The starting design is an 88-residue minibinder that sits with its fourth and fifth helices against a bacterial DRTGG domain-containing protein.

Target sequence: MNLKKVKEILKAEVLCLEEKLEKEILYVGATDLMSDALCLLEANSLLLTGLATLQVIRTAEILDLAGVVFVRGKIPSQDVIEVAKKSGIPLLTTKYPMYEACGKLYIAGFQGKKVDFDI

Starting binder sequence: GLEDLIEEAAGKFGKYGDEARSTLRQIARDSGEDAARVVARKLIELVDDPNISAEDFVFRILDELRNHGHKIPGRDMKQLFKVIYKHQ

Computed backbone of the complex, before any changes:
């Protein structure tokens, strides 16, 4: 399961690093709160978010995420896209809202990280 | 030395001091003692700031590591974030 499949399922547009779409995605997580992302996401996860600020790119960089999909057609500023390019983080955008985007990926077989209730 | 910095930082984390100590030692093993010193100094500097979010705390640690030519694994940054977040 990779970003190329995500692009197809979510009818997404690639904002940067189209050459990295074959990268494997191990898990999908979705949140607008970066403290939750930092606590809960693992390396090589895909993040779905409605937050389109630099903080998302920095979070993805810290966690070694596979990429970020912005929901509701959000497109970050060109400056944020350039930081993502330099950090090696592919960015996509989809017009689907968060719940529908999550649902479509789940139906397609993408999985979330199993929750360890010790967090 | 590094051990003095680790103990000073851990002392500021209250009941999470053991986790802070363990995390700094892991950073020293994974990325070297100079990286661990940079992180320890930043923890000491920022832990008592009532206005910094846990996210901004780790972003500043990332910036400081880069300014000194260091990078640490994402798993170590994640553990730092958890210790800071729990303490706040």
């Amino acid at each position: 399961m990779n970003l190329k499949k995500v692009k197809e399922i979510l009818k997404a547009e690639v904002l940067c690093l189209e050459e990295k779409l074959e990268k494997e995605i191990l898990y999908v997580g979705a949140t607008d709160l970066m403290s939750d992302a930092l606590c809960l996401l693992e390396a090589n996860s895909l993040l779905l978010t409605g937050l389109a600020t630099l903080q998302v790119i920095r979070t993805a960089e810290i966690l070694d995420l596979a990429g970020v999909v912005f929901v509701r057609g959000k497109i970050p500023s060109q400056d944020v896209i350039e930081v993502a390019k330099k950090s090696g983080i592919p960015l996509l955008t989809t017009k689907y809202p968060m719940y529908e985007a999550c649902g479509k990926l789940y139906i397609a077989g993408f999985q979330g990280k199993k929750v360890d209730f010790d967090i | 030395g590094l051990e003095d910095l680790i103990e000073e930082a851990a002392g500021k984390f209250g009941k999470y001091g053991d986790e802070a100590r363990s995390t700094l030692r892991q950073i020293a093993r994974d990325s070297g003692e100079d990286a661990a010193r940079v992180v320890a100094r930043k923890l000491i500097e920022l832990v008592d700031d009532p206005n910094i979010s846990a996210e901004d705390f780790v972003f500043r640690i990332l910036d400081e590591l880069r300014n000194h030519g260091h990078k640490i694994p994402g798993r170590d940054m994640k553990q730092l974030f958890k210790v800071i977040y729990k303490h706040q």

On binder helix 4, E55 lies against target M34, S35 and L38, F59 and L62 meet target I62, and D63 and R66 form salt bridges with target R58 and E61, respectively. On helix 5, F81 covers target S35, L38 and C39. All structures are computer models, and the effects on binding are predicted from them, not measured. Each candidate is compared with its parent, the best design up to that point.

## Candidate 1: F59Y

F59Y is predicted to boost binding. The ring still rests on target Q55, R58 and I62, while the tyrosine adds hydrogen bonds with target T59, R58 and the Q55 backbone. Its hydroxyl probably satisfies polar groups that phenylalanine can only cover. The mutation is kept.

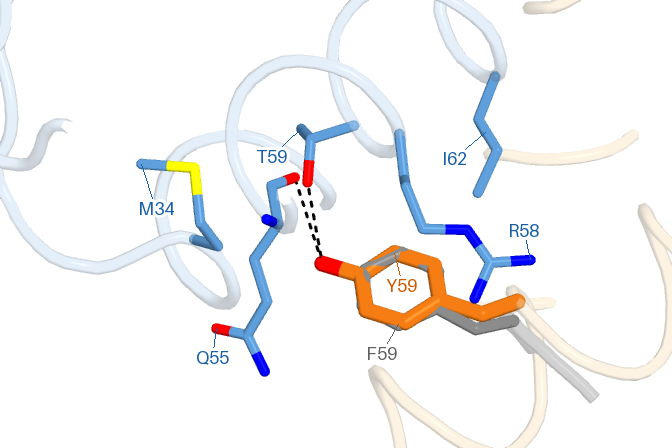
F59Y beside target Q55, R58, T59 and I62, with the old side chain gray, the new one orange and target residues blue. Each close-up shows one of several predicted models, with close polar atoms joined by dashes; only those that persist from model to model count as bonds in the text.

## Candidate 2: V58L

V58L leaves computed binding about the same. The larger side chain on helix 4 reaches target L38 as well as I62, but binder K78 and K82 stop packing against target C39, which may offset the gain. The parent retains valine.

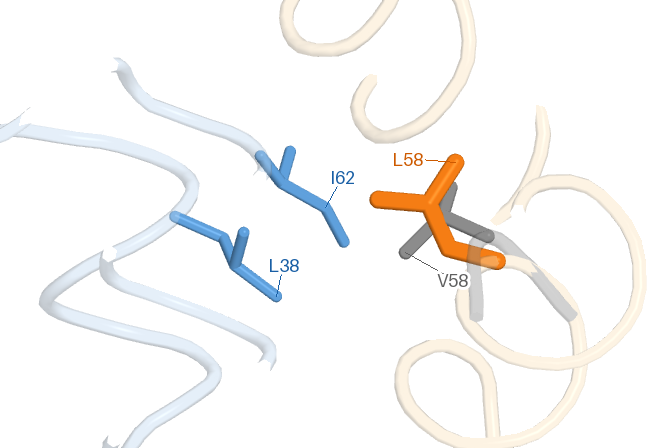
V58L with target L38 and I62.

## Candidate 3: K78S

With K78S, computed binding goes up. The helix 5 lysine makes a salt bridge with target E42 and hydrogen bonds to the backbone of target C39, L40 and L41. Serine bonds to the target L38 backbone instead. The lost contacts make the gain hard to explain, though a short side chain may cost less to hold in place. S78 is carried forward.

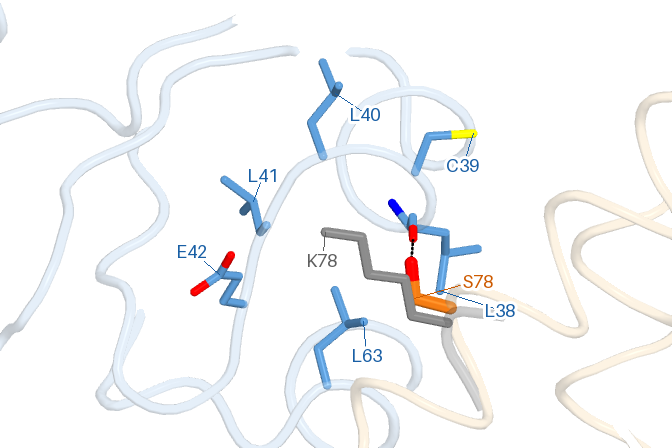
K78S alongside target L38 through E42 and L63.

## Candidate 4: E55D

E55D is predicted to be severely damaging. Glutamate lies against target S35 and L38 and hydrogen bonds to the S35 backbone. The aspartate variant cannot be placed reliably on the target, so its contacts are unknown and the cause is uncertain. It is dropped.

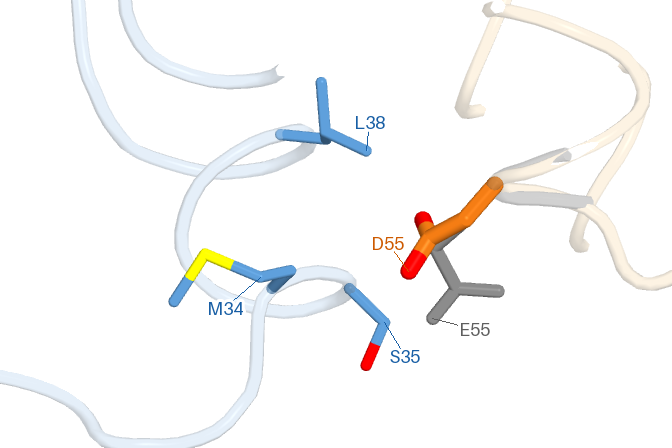
E55D superimposed on the parent's pose, near target M34, S35 and L38.

## Candidate 5: K82F

Computed binding goes down sharply with K82F. Lysine on helix 5 leans on target C39, whereas phenylalanine only grazes it, and binder Y85 loses its contact with target S35. The rigid ring may fit this spot less easily than a flexible chain. Lysine stays.

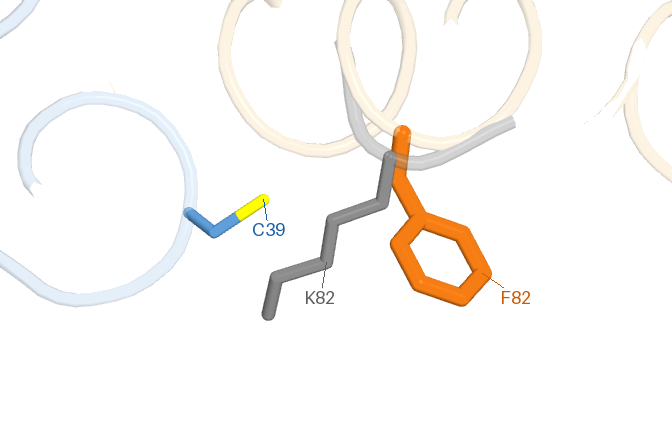
K82F next to target C39.

## Candidate 6: L62H

L62H is predicted to be advantageous. Both residues sit against target E61 and I62, but the surroundings shift: binder K71 gains a hydrogen bond to the target I62 backbone, and binder V58 moves from target I62 to L38. The benefit may come from this adjustment or from a more polar neighbor for the target's glutamate. This candidate becomes the parent.

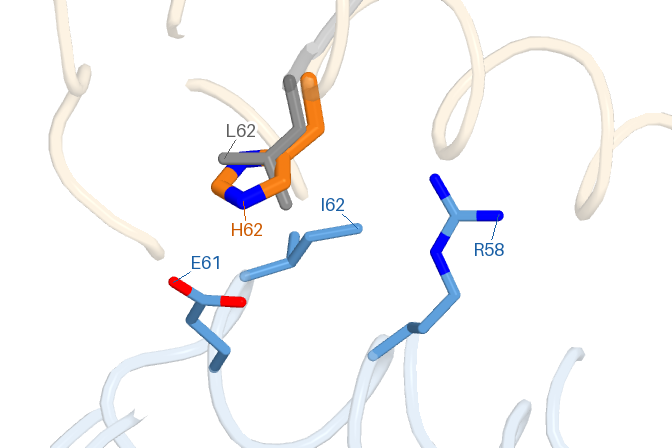
L62H facing target R58, E61 and I62.

## Candidate 7: F81R

F81R is predicted to diminish binding. Arginine keeps the contacts with target L38 and C39 but not S35, and binder S78 loses its hydrogen bond. Despite some new packing elsewhere, a charged group seems a poor replacement for a ring on this largely nonpolar patch. The parent is unchanged.

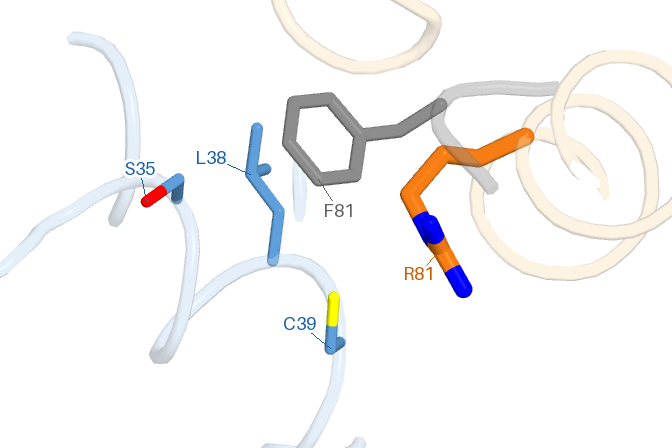
F81R over target S35, L38 and C39.

## Candidate 8: Y59G, D63E and G74Y

Together, Y59G, D63E and G74Y send computed binding steeply down. Glycine gives up the hydrogen bonds and nearly all the packing of binder Y59, and E63, though still acidic, does not sustain the salt bridge to target R58. On helix 5, Y74 trades a backbone hydrogen bond with target D64 for packing against target E42, A43 and L63. The helix 4 losses plausibly dominate, but the effects are not separated. None of the mutations is kept.

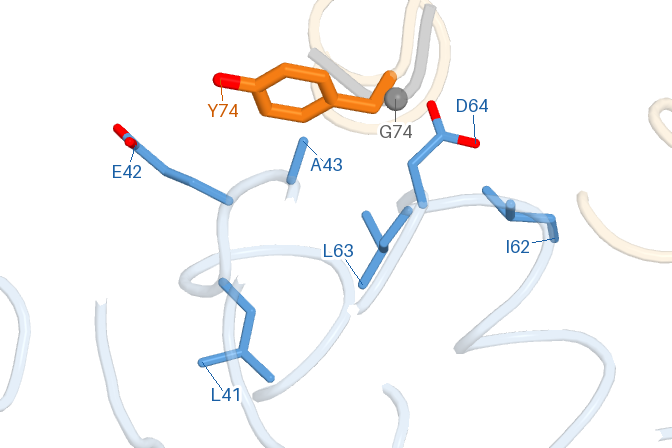
G74Y among target E42, A43, L63 and D64.

## Candidate 9: E55P

E55P is predicted to be tolerated, with no clear gain. Proline stays against target S35 and L38 while giving up target M34 and the hydrogen bond to S35. That bond and the negative charge therefore appear dispensable. The parent keeps glutamate.

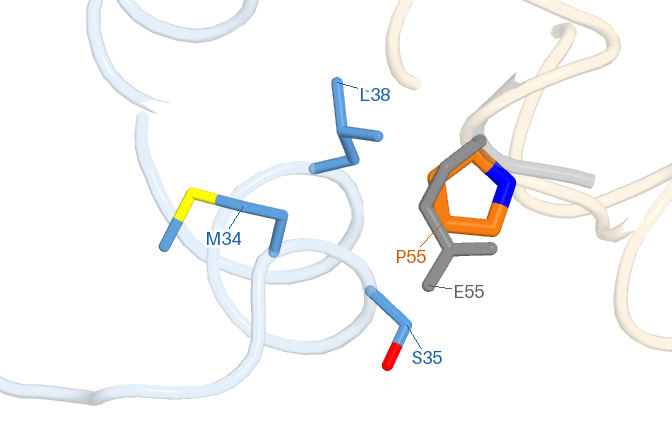
E55P near target M34, S35 and L38.

## Candidate 10: F81D

F81D is predicted to diminish binding greatly. Aspartate touches only target L38, leaving S35 and C39, and binder Y85 also parts from target S35. A short, charged side chain probably covers too little of the patch and is costly to remove from water. Phenylalanine remains.

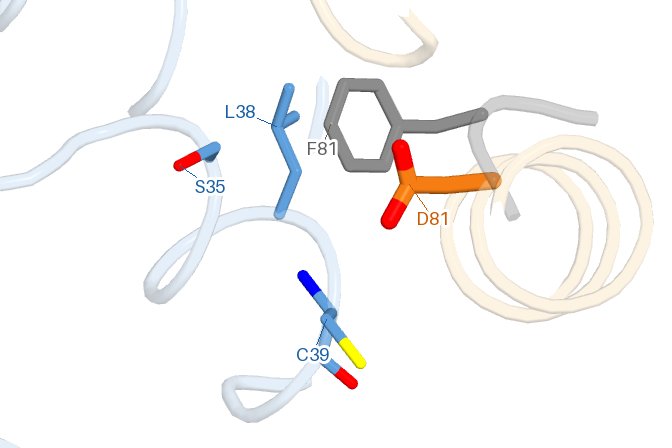
F81D with target S35, L38 and C39.

## Candidate 11: E55Y, Y59E and P73T

The combination of E55Y, Y59E and P73T is predicted to be damaging. Binder E59 forms a salt bridge with target R58 but loses the tyrosine's contacts with target Q55, T59 and I62. Binder Y55 picks up target Q55 and T59, perhaps compensating in part, while loop position 73 only brushes target D64 before and after. Losing Y59 is the likeliest cause, although it is not isolated here. The set is discarded.

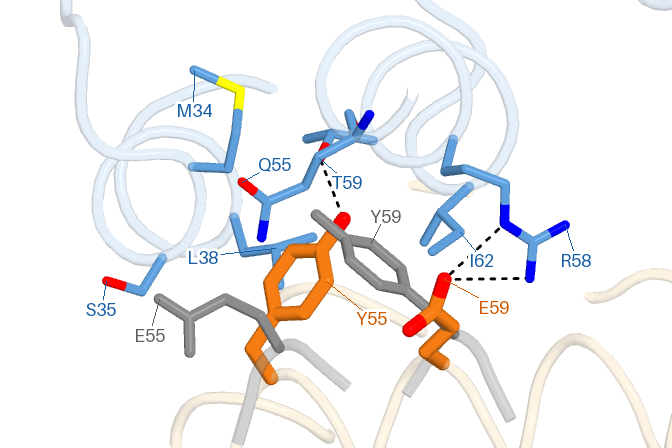
E55Y and Y59E across target M34, L38, Q55, R58, T59 and I62.

## Candidate 12: E55G, F81I and K82R

With E55G, F81I and K82R, computed binding holds roughly steady. Binder G55 hardly reaches target L38, I81 preserves packing against target L38 and C39, and R82 leaves target C39 to lie near the like charge of target K113. Isoleucine may supply enough nonpolar surface at position 81, though opposing effects could be cancelling. The parent stands.

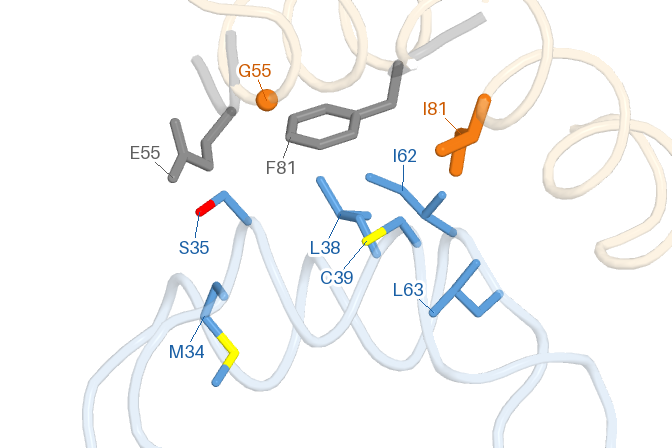
F81I and E55G around target M34, S35, L38 and C39.

## Candidate 13: E55W

E55W is predicted to be tolerated, leaving the candidate level with its parent. Tryptophan keeps target M34 and L38, lets go of S35, reaches Q55 and R58, and hydrogen bonds to target T59. Binder Y59 meanwhile stops packing against target Q55, so the rings may compete for the same surface. The mutation is not adopted.

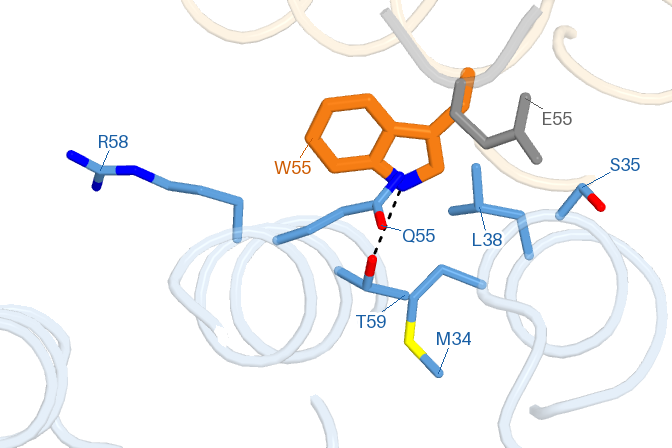
E55W beside target M34, L38, Q55, R58 and T59.

## Candidate 14: H62S, R66K and G74A

H62S, R66K and G74A are jointly predicted to boost binding. Binder S62 keeps contact with target I62 but not E61, and K66 preserves the salt bridge to target E61. A74 exchanges the backbone hydrogen bond with target D64 for packing against target L63. Alanine also favors a helix more than glycine does, which may help, but no single mutation can be credited. All three are carried forward.

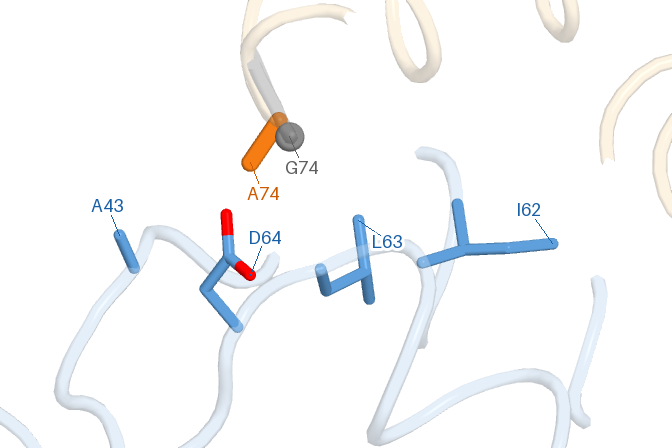
G74A near target A43, I62, L63 and D64.

## Candidate 15: Y59H

Y59H brings computed binding far down. Histidine retains only packing against target R58, without the tyrosine's hydrogen bonds or its contacts with target Q55 and I62. Binder E55 also loses target M34. The smaller ring probably cannot span the site, and tyrosine is retained.

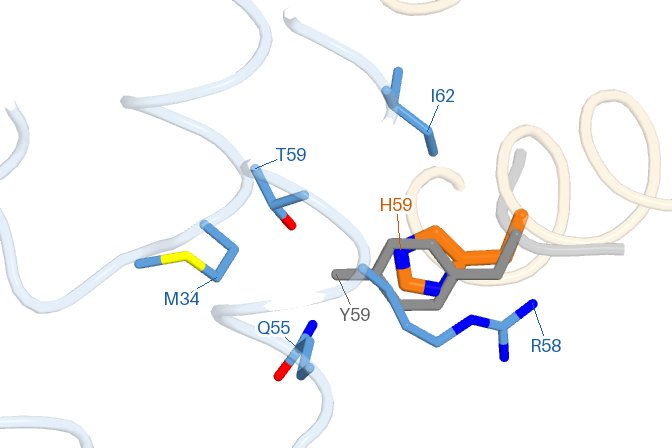
Y59H with target Q55, R58, T59 and I62.

## Candidate 16: D63I

D63I is predicted to be highly damaging. The salt bridge to target R58 disappears, and isoleucine finds no lasting partner on the target. Hydrogen bonds from binder E55 to target S35 and from binder Y59 to target R58 also go, suggesting that the charge pair helps seat helix 4. Aspartate stays.

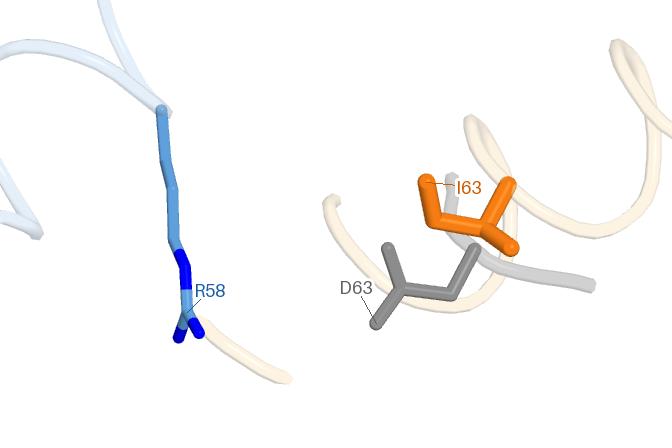
D63I opposite target R58.

## The final design

The best design is candidate 14, which differs from the start by F59Y, L62S, R66K, G74A and K78S and is predicted to bind far better.

Final binder sequence: GLEDLIEEAAGKFGKYGDEARSTLRQIARDSGEDAARVVARKLIELVDDPNISAEDFVYRISDELKNHGHKIPARDMSQLFKVIYKHQ

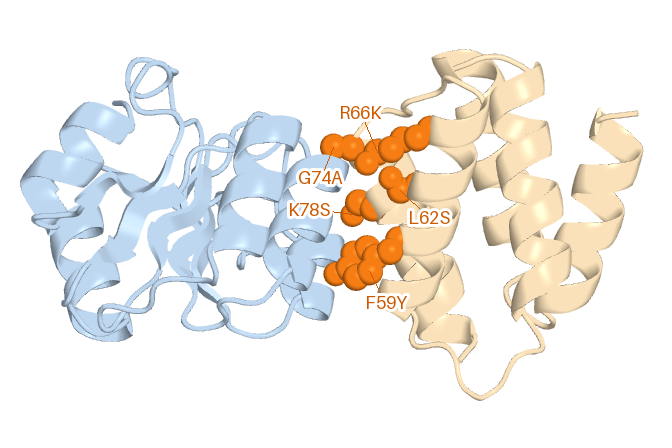
The final complex, with the target pale blue, the binder pale orange and side chains that differ from the start shown as orange spheres.

The predictions favor a binder that covers the target's nonpolar L38, C39 and I62 while pairing with the polar groups nearby. Binder positions 59, 63 and 81 appear to carry the interface. Position 59 does best with tyrosine, which combines packing with hydrogen bonds around target Q55 and T59. Position 63 favors aspartate opposite target R58, and position 81 a hydrophobic side chain, phenylalanine or possibly isoleucine.

Around these, the models favor serine at binder position 78, lysine over phenylalanine at 82, and S62, K66 and A74 as a group. Position 55 accepts residues as different as glutamate, proline and tryptophan, though aspartate fares badly for unclear reasons. The other changes the predictions warn against are a smaller residue at 59, loss of the salt bridge at 63, and a charge of either sign at 81.